Q: What are the two sequences at the outset? The target is an Hsp20/alpha crystallin family protein from unclassified Haladaptatus, possibly just one domain of it, and the binder is an antibody Fv. Residues are numbered sequentially along each chain.
Target sequence: MNKSRSDTDLHVARYEYESGWVVAVDLLELAIDTEYVTVDYLEEEAVIGIDTPTLKTEIDLTLPEQEAEHRFNNGVLVIKNVT
Starting heavy and light chains: VH: DVQLQESGPSLVKPSQTLSLTCSVTGDSISDDKGSWIRKFPGNRLEYMGYVRNKDKTKYNPSLKSRISITRDTSKNQYYLDLNSVTTEDTATYYCANDYDYYWGQGTLVTVSA VL: DIVLTQSPATLSVTPGNSVSLSCRASQSVDYNLHWYQQKSHESPRLLIKFAKRLESGIPSRFSGSGSGTDFTLSINSVETEDFGMYFCQQIYNGLATFGGGTKLEIK

Modelled complex:
Amino acid sequence: MNKSRSDTDLHVARYEYESGWVVAVDLLELAIDTEYVTVDYLEEEAVIGIDTPTLKTEIDLTLPEQEAEHRFNNGVLVIKNVT
Amino acid sequence: DVQLQESGPSLVKPSQTLSLTCSVTGDSISDDKGSWIRKFPGNRLEYMGYVRNKDKTKYNPSLKSRISITRDTSKNQYYLDLNSVTTEDTATYYCANDYDYYWGQGTLVTVSA
Amino acid sequence: DIVLTQSPATLSVTPGNSVSLSCRASQSVDYNLHWYQQKSHESPRLLIKFAKRLESGIPSRFSGSGSGTDFTLSINSVETEDFGMYFCQQIYNGLATFGGGTKLEIK
Repeated sequence: MNKSRSDTDLHVARYEYESGWVVAVDLLELAIDTEYVTVDYLEEEAVIGIDTPTLKTEIDLTLPEQEAEHRFNNGVLVIKNVT
Repeated sequence: DVQLQESGPSLVKPSQTLSLTCSVTGDSISDDKGSWIRKFPGNRLEYMGYVRNKDKTKYNPSLKSRISITRDTSKNQYYLDLNSVTTEDTATYYCANDYDYYWGQGTLVTVSA
Repeated sequence: DIVLTQSPATLSVTPGNSVSLSCRASQSVDYNLHWYQQKSHESPRLLIKFAKRLESGIPSRFSGSGSGTDFTLSINSVETEDFGMYFCQQIYNGLATFGGGTKLEIK
């Protein structure tokens, strides 16, 4: 049984600008290869799925808005407002 | 081992509601995500939507006015309701869990007058 | 919607030869691309997840490669049990889409 629900131990930084917002998750600091990560958006949350050879879990993050998009940049998951 | 089994009618008339049940054994659905996927004649697959923990749902926009996905954790079951069916809804319906990695065997539903 | 285009639609092969199946996405899905096999009258079977990670219990003759928009499933030395349909699936934004499939058949 390798399913689990997330807690708050992810390294997350939150930024707000005049034109939008960013939520950044430092997966490198957590030793999580981005190749094993999925992102889903539901209501005002991002659900981050992690399915590595040694860890299978989900982590919920509250977002400022329902609409969001993401990309991976050098081991960081960058979630931001839709432009 | 986790197993999923779809059940429900094999024939539904146009304009009626198609209702299916997914029975899950081998693990609890309480903290999982349950999905419905259908395969049309000709092998085209369509993801219909899911229900997850806390009964949160997300539906394929093409179906959003007609679809309802629910669950009952005490019975360890997921449910699909699809309203106002037409012959274009004839398909094999599958339930799946764990980010769609494990699928049931599927149940063919024919919509015919 | 993220459209997945699989090619070829049908691939005929003599057992023992190797094949490659293509899946191309209309936009980047990073590594969020999974491969399934479906034989007649069976449920889909997960082969590869995250483009290249072989699922436990799947023979090592199966492998996956690619990222972003172009993905390949390779079967080294096809066996008679490998004939059937192959689908790619993406779940980049939480709602999956599937490719149209490649039918692998005996030559």
Where does the binder sit?

A: It lies across target strands, touching V37 to L42, E45, V47, G49 to D51, K56 to E58, D60, H70 and F72, plus loop residues K3, R5 and T34 to Y36. The site is rich in acids, with a few bases and some greasy or aromatic patches. The poses and the effects on binding are all computed, presumably sensible guesses from a structure prediction model; none is measured.

Q: The first candidate carries light-chain N32F. N32 is in CDR-L1 and packs against target T38. What does a phenylalanine do there?

A: It is a far poorer predicted binder, so the starting design stays the best design so far. F32 has no reliably placed contacts. Perhaps a bulky, greasy ring suits this spot badly where a small polar side chain fitted.

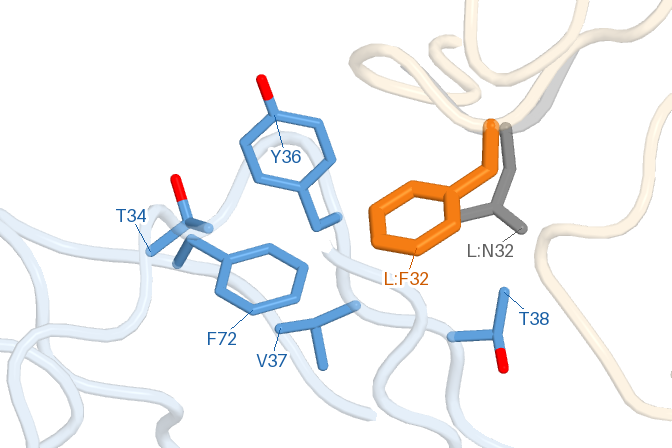
Light-chain N32F, old side chain gray and new one orange, with target T34, Y36, V37, T38 and F72 in blue, the variant laid onto the earlier design's pose. In every panel, a dashed line is a polar contact in that particular model; only those that persist from model to model count as bonds in the text.

Q: Light-chain R53D, in CDR-L2, reverses a charge. R53 packs on target Y36 and both salt-bridges D51 and hydrogen-bonds to its backbone. How does that candidate fare?

A: It is a better predicted binder and becomes the best design so far. D53 still packs on Y36, but its links to D51 are gone, and heavy-chain R52 loses a salt bridge with D60. The contacts don't explain the gain.

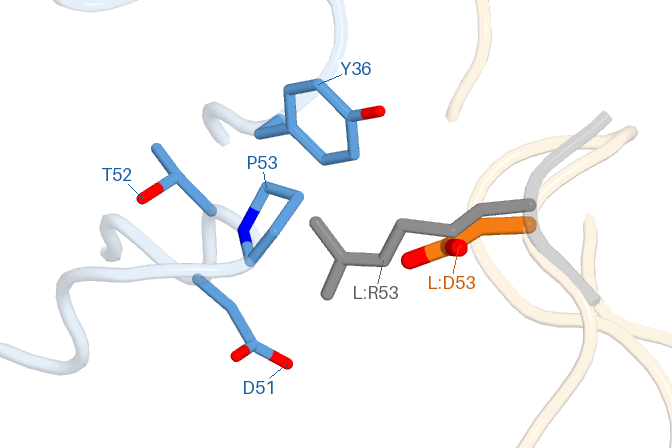
Light-chain R53D, with target Y36, D51, T52 and P53.

Q: Heavy-chain Y50I changes a CDR-H2 residue that hydrogen-bonds to target D40 and packs on D40 and L42. Is isoleucine a fair swap?

A: This candidate is a far poorer predicted binder, and the substitution is dropped. I50 has no dependable pose. Isoleucine cannot hydrogen-bond to D40 through its side chain, which probably matters beside an acid.

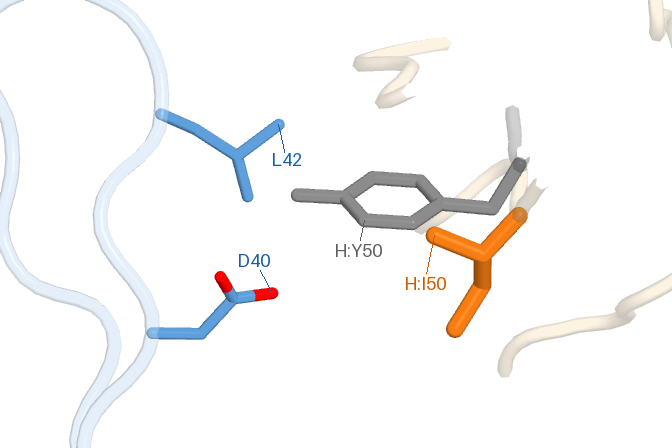
Heavy-chain Y50I, with target D40 and L42.

Q: Two light-chain substitutions arrive together: N32R in CDR-L1 and G94D in CDR-L3. N32 now hydrogen-bonds to the backbone of target V37 and packs on T38, while G94 only grazes V39 and D40. What is the result?

A: The pair makes a far poorer predicted binder, and the best design so far is unchanged. R32 hydrogen-bonds to the backbones of T34 and V37 and packs on F72, yet light-chain Y31 loses its hydrogen bond to E35 and Y92 its packing on H70. D94 sits near D40, where two negative charges likely repel, though the pair cannot be untangled.

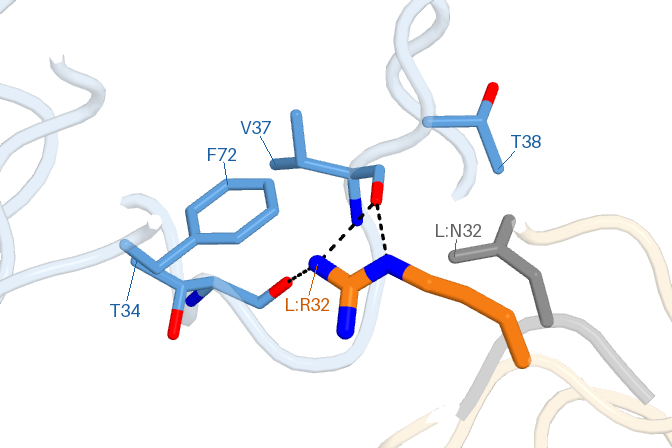
Light-chain N32R, with target T34, V37, T38 and F72.

Q: Light-chain Y92M replaces a CDR-L3 tyrosine that packs on target H70. Can methionine cover the same histidine?

A: The candidate is a poorer predicted binder, so Y92 remains. M92 hardly reaches H70, and light-chain N32 loses its hydrogen bond to the V37 backbone. Losing the aromatic ring is a likely reason.

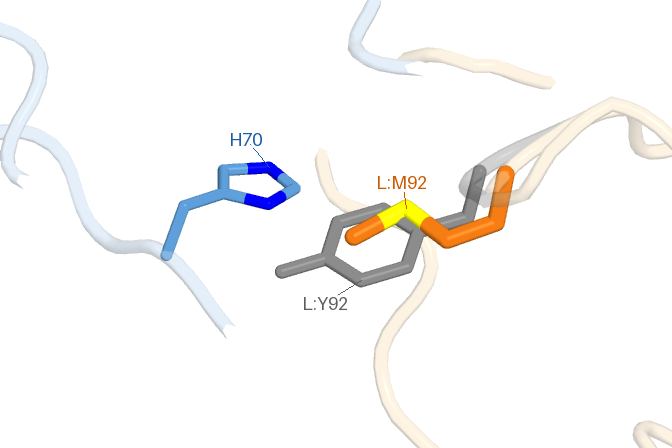
Light-chain Y92M, with target H70.

Q: What about light-chain Y31Q, in CDR-L1? Y31 packs on target E35 and hydrogen-bonds to it.

A: With glutamine the design is a poorer predicted binder, and Y31 is kept. Q31 still packs on E35 but without the hydrogen bond, a loss that may account for the drop.

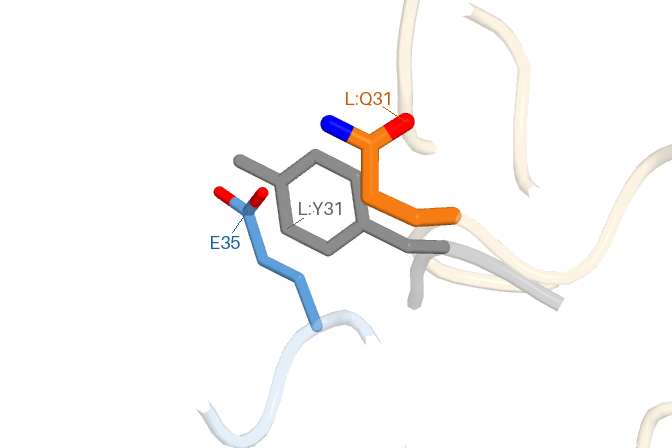
Light-chain Y31Q, with target E35.

Q: Heavy-chain T57I puts a greasier side chain in CDR-H2, where T57 has only slight contact with target L42. Does it change anything?

A: Hardly: the candidate is an equivalent predicted binder, and T57 stays. I57 touches L42 just as lightly, so the position probably sits at the margin of the interface.

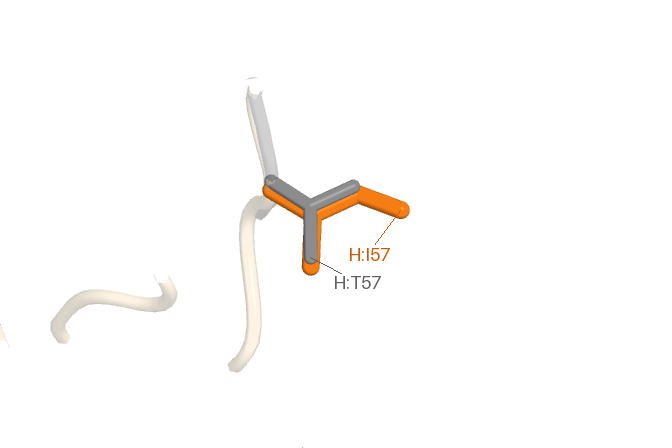
Heavy-chain T57I, with no target residue close enough to be drawn.

Q: Heavy-chain Y101H is in CDR-H3, where Y101 hydrogen-bonds to target D51. Histidine is also polar and aromatic. Is that enough?

A: No, it gives a poorer predicted binder, and Y101 is retained. H101 has only faint contact with D51 and K56, and light-chain N32 again loses the V37 backbone. The smaller side chain may not keep the hydrogen bond to D51.

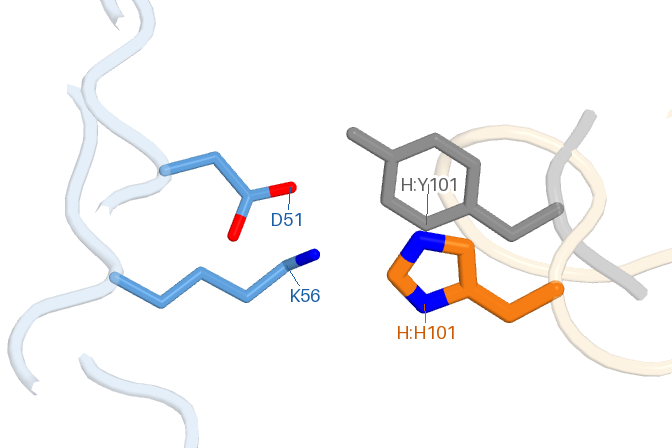
Heavy-chain Y101H, with target D51 and K56.

Q: Heavy-chain K56R swaps one base for another in CDR-H2. K56 packs on target L42 and E43 and salt-bridges E45. Does the choice of base matter?

A: It does here: this is a better predicted binder and the new best design so far. R56 salt-bridges both E45 and D60 and still packs on L42, despite lying near the like-charged R5. Heavy-chain R52 gains a salt bridge with D40, and K54 one with D60. Arginine's larger charged group plausibly serves this acidic patch better.

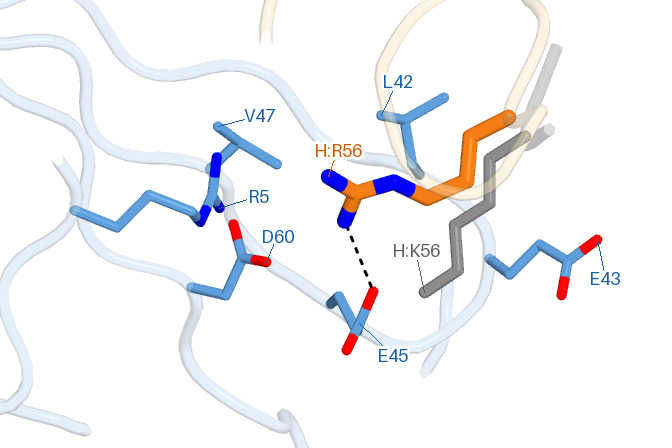
Heavy-chain K56R, with target R5, L42, E43, E45, V47 and D60.

Q: Heavy-chain Y101E revisits the CDR-H3 tyrosine that hydrogen-bonds to target D51. The target's K56 is nearby too. Which neighbor wins out?

A: Neither helps, and the candidate is a poorer predicted binder; Y101 stays. E101 only brushes K56 and has no contact with D51, whose negative charge an acid would be expected to shun. Light-chain D30, N32 and I91 also lose contacts with F72, the V37 backbone and T38.

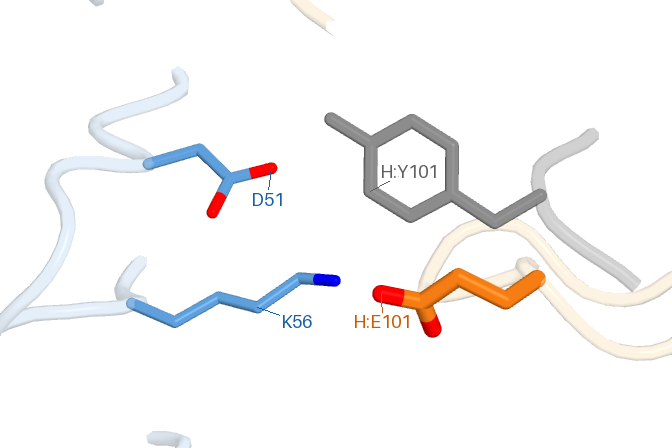
Heavy-chain Y101E, with target D51 and K56.

Q: The next candidate combines heavy-chain R52P, in CDR-H2, with Y102A, in CDR-H3. R52 salt-bridges target D40 and E58 and packs on L42 and V47; Y102 packs on M1. How does it do?

A: It is a far poorer predicted binder, and both substitutions are discarded. Neither new residue is placed with confidence. Proline has no charge to offer D40 and E58, a likely part of the loss, but the two effects are not separated.

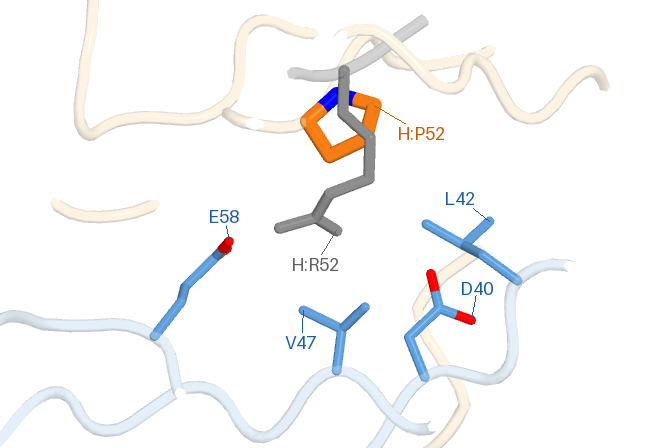
Heavy-chain R52P, with target D40, L42, V47 and E58.

Q: Heavy-chain D98L removes a CDR-H3 acid that salt-bridges target K3 and K56. What follows?

A: A far poorer predicted binder follows, so D98 stays. L98 has no lasting contact with the target. Heavy-chain Y99 trades its hydrogen bond to E58 for new contacts with I50 and K56, while light-chain D30 and N32 lose theirs with F72 and V37. Leucine cannot pair with the two lysines, which probably weighs heavily.

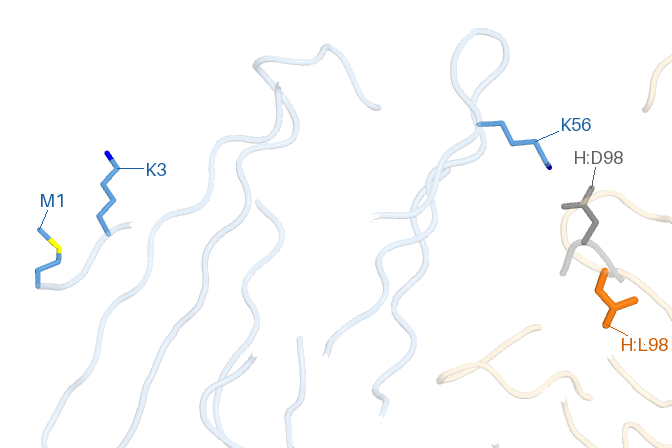
Heavy-chain D98L, with target M1, K3 and K56.

Q: Light-chain Y31Q returns, now alongside F50M in CDR-L2. Y31 packs on and hydrogen-bonds to target E35; F50 packs on Y36, T38 and D51. Does the company change the picture?

A: The double substitution is a poorer predicted binder and is not adopted. Q31 keeps only packing on E35, and M50 keeps only Y36. Light-chain K52 loses its salt bridge with E35, and heavy-chain Y99 leaves E58 for M1, N2 and K3. Since Y31Q alone already lowers the prediction, F50M's share is unclear.

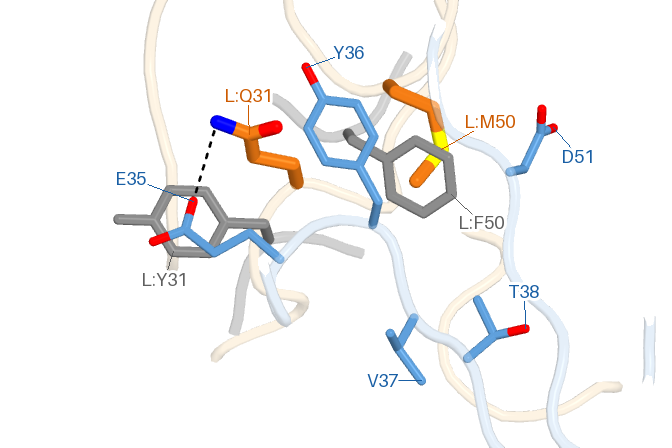
Light-chain F50M and Y31Q, with target E35, Y36, V37, T38 and D51.

Q: Heavy-chain T57W tries a much larger side chain at the CDR-H2 position that only skims target L42. Can size find a partner?

A: Apparently not: this is a predicted binder on a par with the best design so far, which is kept. W57 touches L42 no more firmly than threonine does, again suggesting a marginal position.

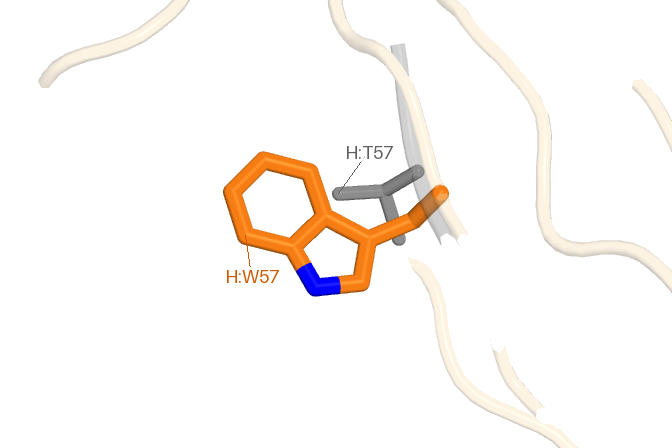
Heavy-chain T57W, with no target residue close enough to be drawn.

Q: Light-chain N32K and Y92W come as a pair. N32 hydrogen-bonds to the target's V37 backbone and packs on T38; Y92 packs on H70. What do the longer base and larger ring do?

A: Together they make a better predicted binder, which becomes the best design so far. K32 hydrogen-bonds to the backbones of T34 and V37 and packs on E35, V37, T38 and F72. W92 packs on H70 and F72. Heavy-chain Y99 gains packing on K56, while light-chain D30 loses F72 and F50 loses T38. The larger side chains probably cover more of the target, but neither can be credited alone.

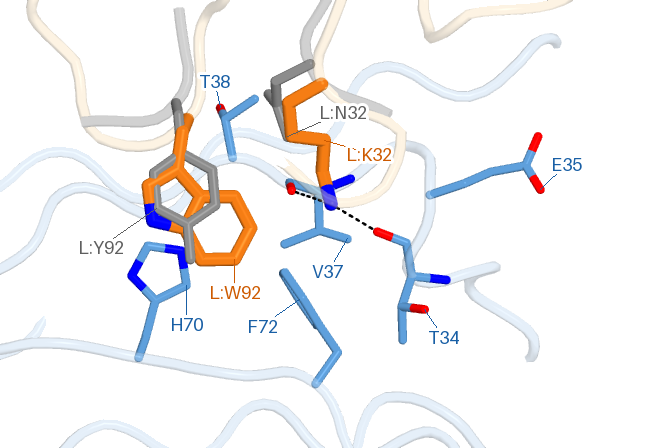
Light-chain N32K and Y92W, with target T34, E35, V37, T38, H70 and F72.

Q: Heavy-chain Y99W enlarges a CDR-H3 ring that packs on target K56 and E58 and hydrogen-bonds to E58. Is bigger better here too?

A: The candidate is a predicted binder of about the same quality, so Y99 stays. W99 keeps those contacts and adds packing on D51 and T57, and light-chain F50 regains T38. Tryptophan seems to fill the same role, without the extra contact showing up as a gain.

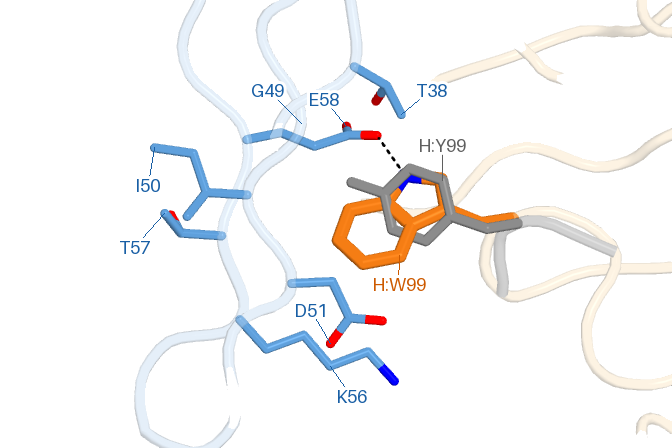
Heavy-chain Y99W, with target T38, G49, I50, D51, K56, T57 and E58.

Q: Heavy-chain D100Y alters a CDR-H3 residue with no steady target contact. Does a tyrosine make use of the space?

A: It finds a contact, but the result is a roughly equal predicted binder, and D100 is kept. Y100 packs on target K56, and Y99 hydrogen-bonds to that lysine's backbone. The added contacts bring no clear predicted benefit.

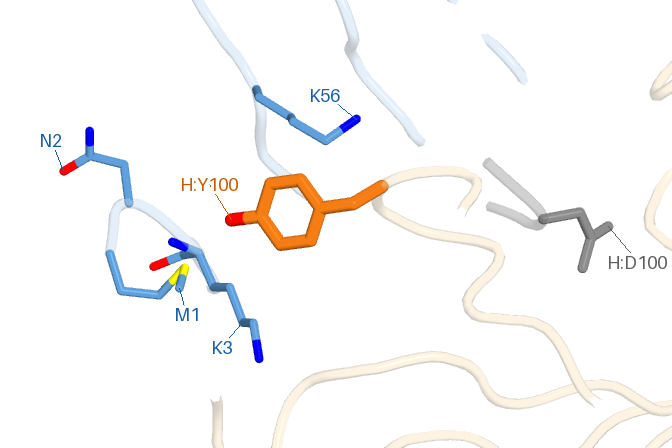
Heavy-chain D100Y, with target M1, N2, K3 and K56, the old binder laid onto the new pose.

Q: Heavy-chain R52Y joins D100Y in one candidate. R52 salt-bridges target D40 and E58 and packs on V47, and D100 still lacks a steady contact. How does the pair compare?

A: It is neither a better nor a poorer predicted binder, to any clear degree, and is not carried forward. Y52 hydrogen-bonds to E58 and packs on L42, V47 and E58; Y100 packs on K3. Heavy-chain D27 and K33 gain salt bridges with K3 and D40. Tyrosine's polar ring may make up for the lost charge.

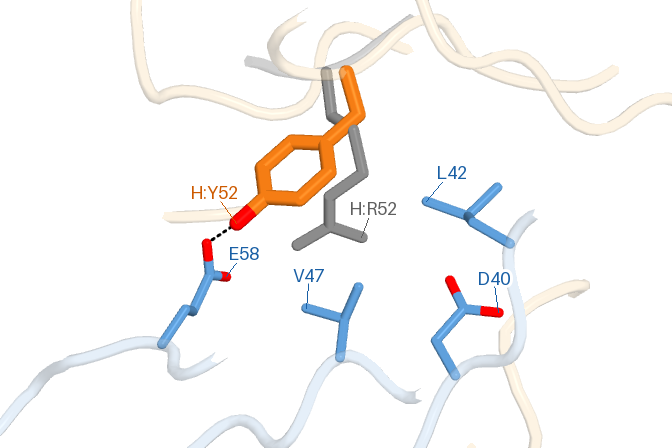
Heavy-chain R52Y, with target D40, L42, V47 and E58.

Q: Which design ends up best?

A: It is the one carrying light-chain R53D, N32K and Y92W with heavy-chain K56R, a far better predicted binder than the starting design.
Final heavy and light chains: VH: DVQLQESGPSLVKPSQTLSLTCSVTGDSISDDKGSWIRKFPGNRLEYMGYVRNKDRTKYNPSLKSRISITRDTSKNQYYLDLNSVTTEDTATYYCANDYDYYWGQGTLVTVSA VL: DIVLTQSPATLSVTPGNSVSLSCRASQSVDYKLHWYQQKSHESPRLLIKFAKDLESGIPSRFSGSGSGTDFTLSINSVETEDFGMYFCQQIWNGLATFGGGTKLEIK

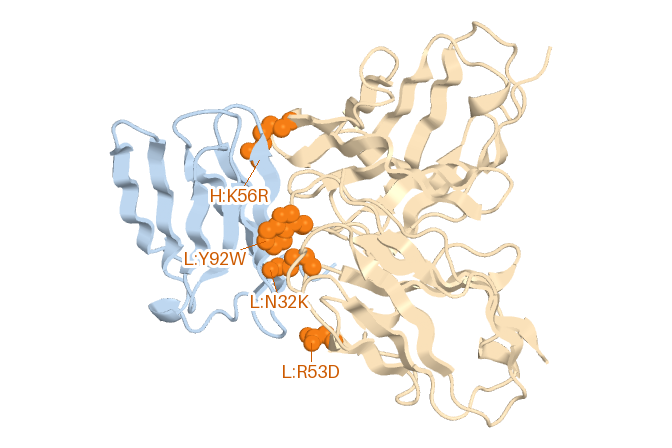
The whole final complex, target pale blue and binder pale orange, with side chains that differ from the start as orange spheres.

Q: What does this target want from a binder?

A: The predictions favor matching its charges. In the heavy chain, a base at 56, preferably arginine, answers E45 and D60, and an acid at 98 answers K3 and K56. Position 52 favors a side chain that can engage E58: arginine does, and tyrosine seems tolerated, though it was tried only alongside D100Y. Tyrosine is favored at 50 and 101 for hydrogen bonds to D40 and D51, and a large polar aromatic at 99 for E58 and K56.

In the light chain, tyrosine suits 31, beside E35. An aromatic suits 92, over H70; tryptophan there looks promising with K32, though that evidence comes from the pair. At 32 phenylalanine does badly, and arginine fails in the company of G94D, so a positive charge alone is no guarantee. Aspartate is favored at 53 for reasons the contacts leave open.

What to avoid is greasy side chains where heavy-chain Y50 or D98 meets charged residues, and probably proline at heavy-chain 52. Heavy-chain 57 offers little to gain, whatever its size.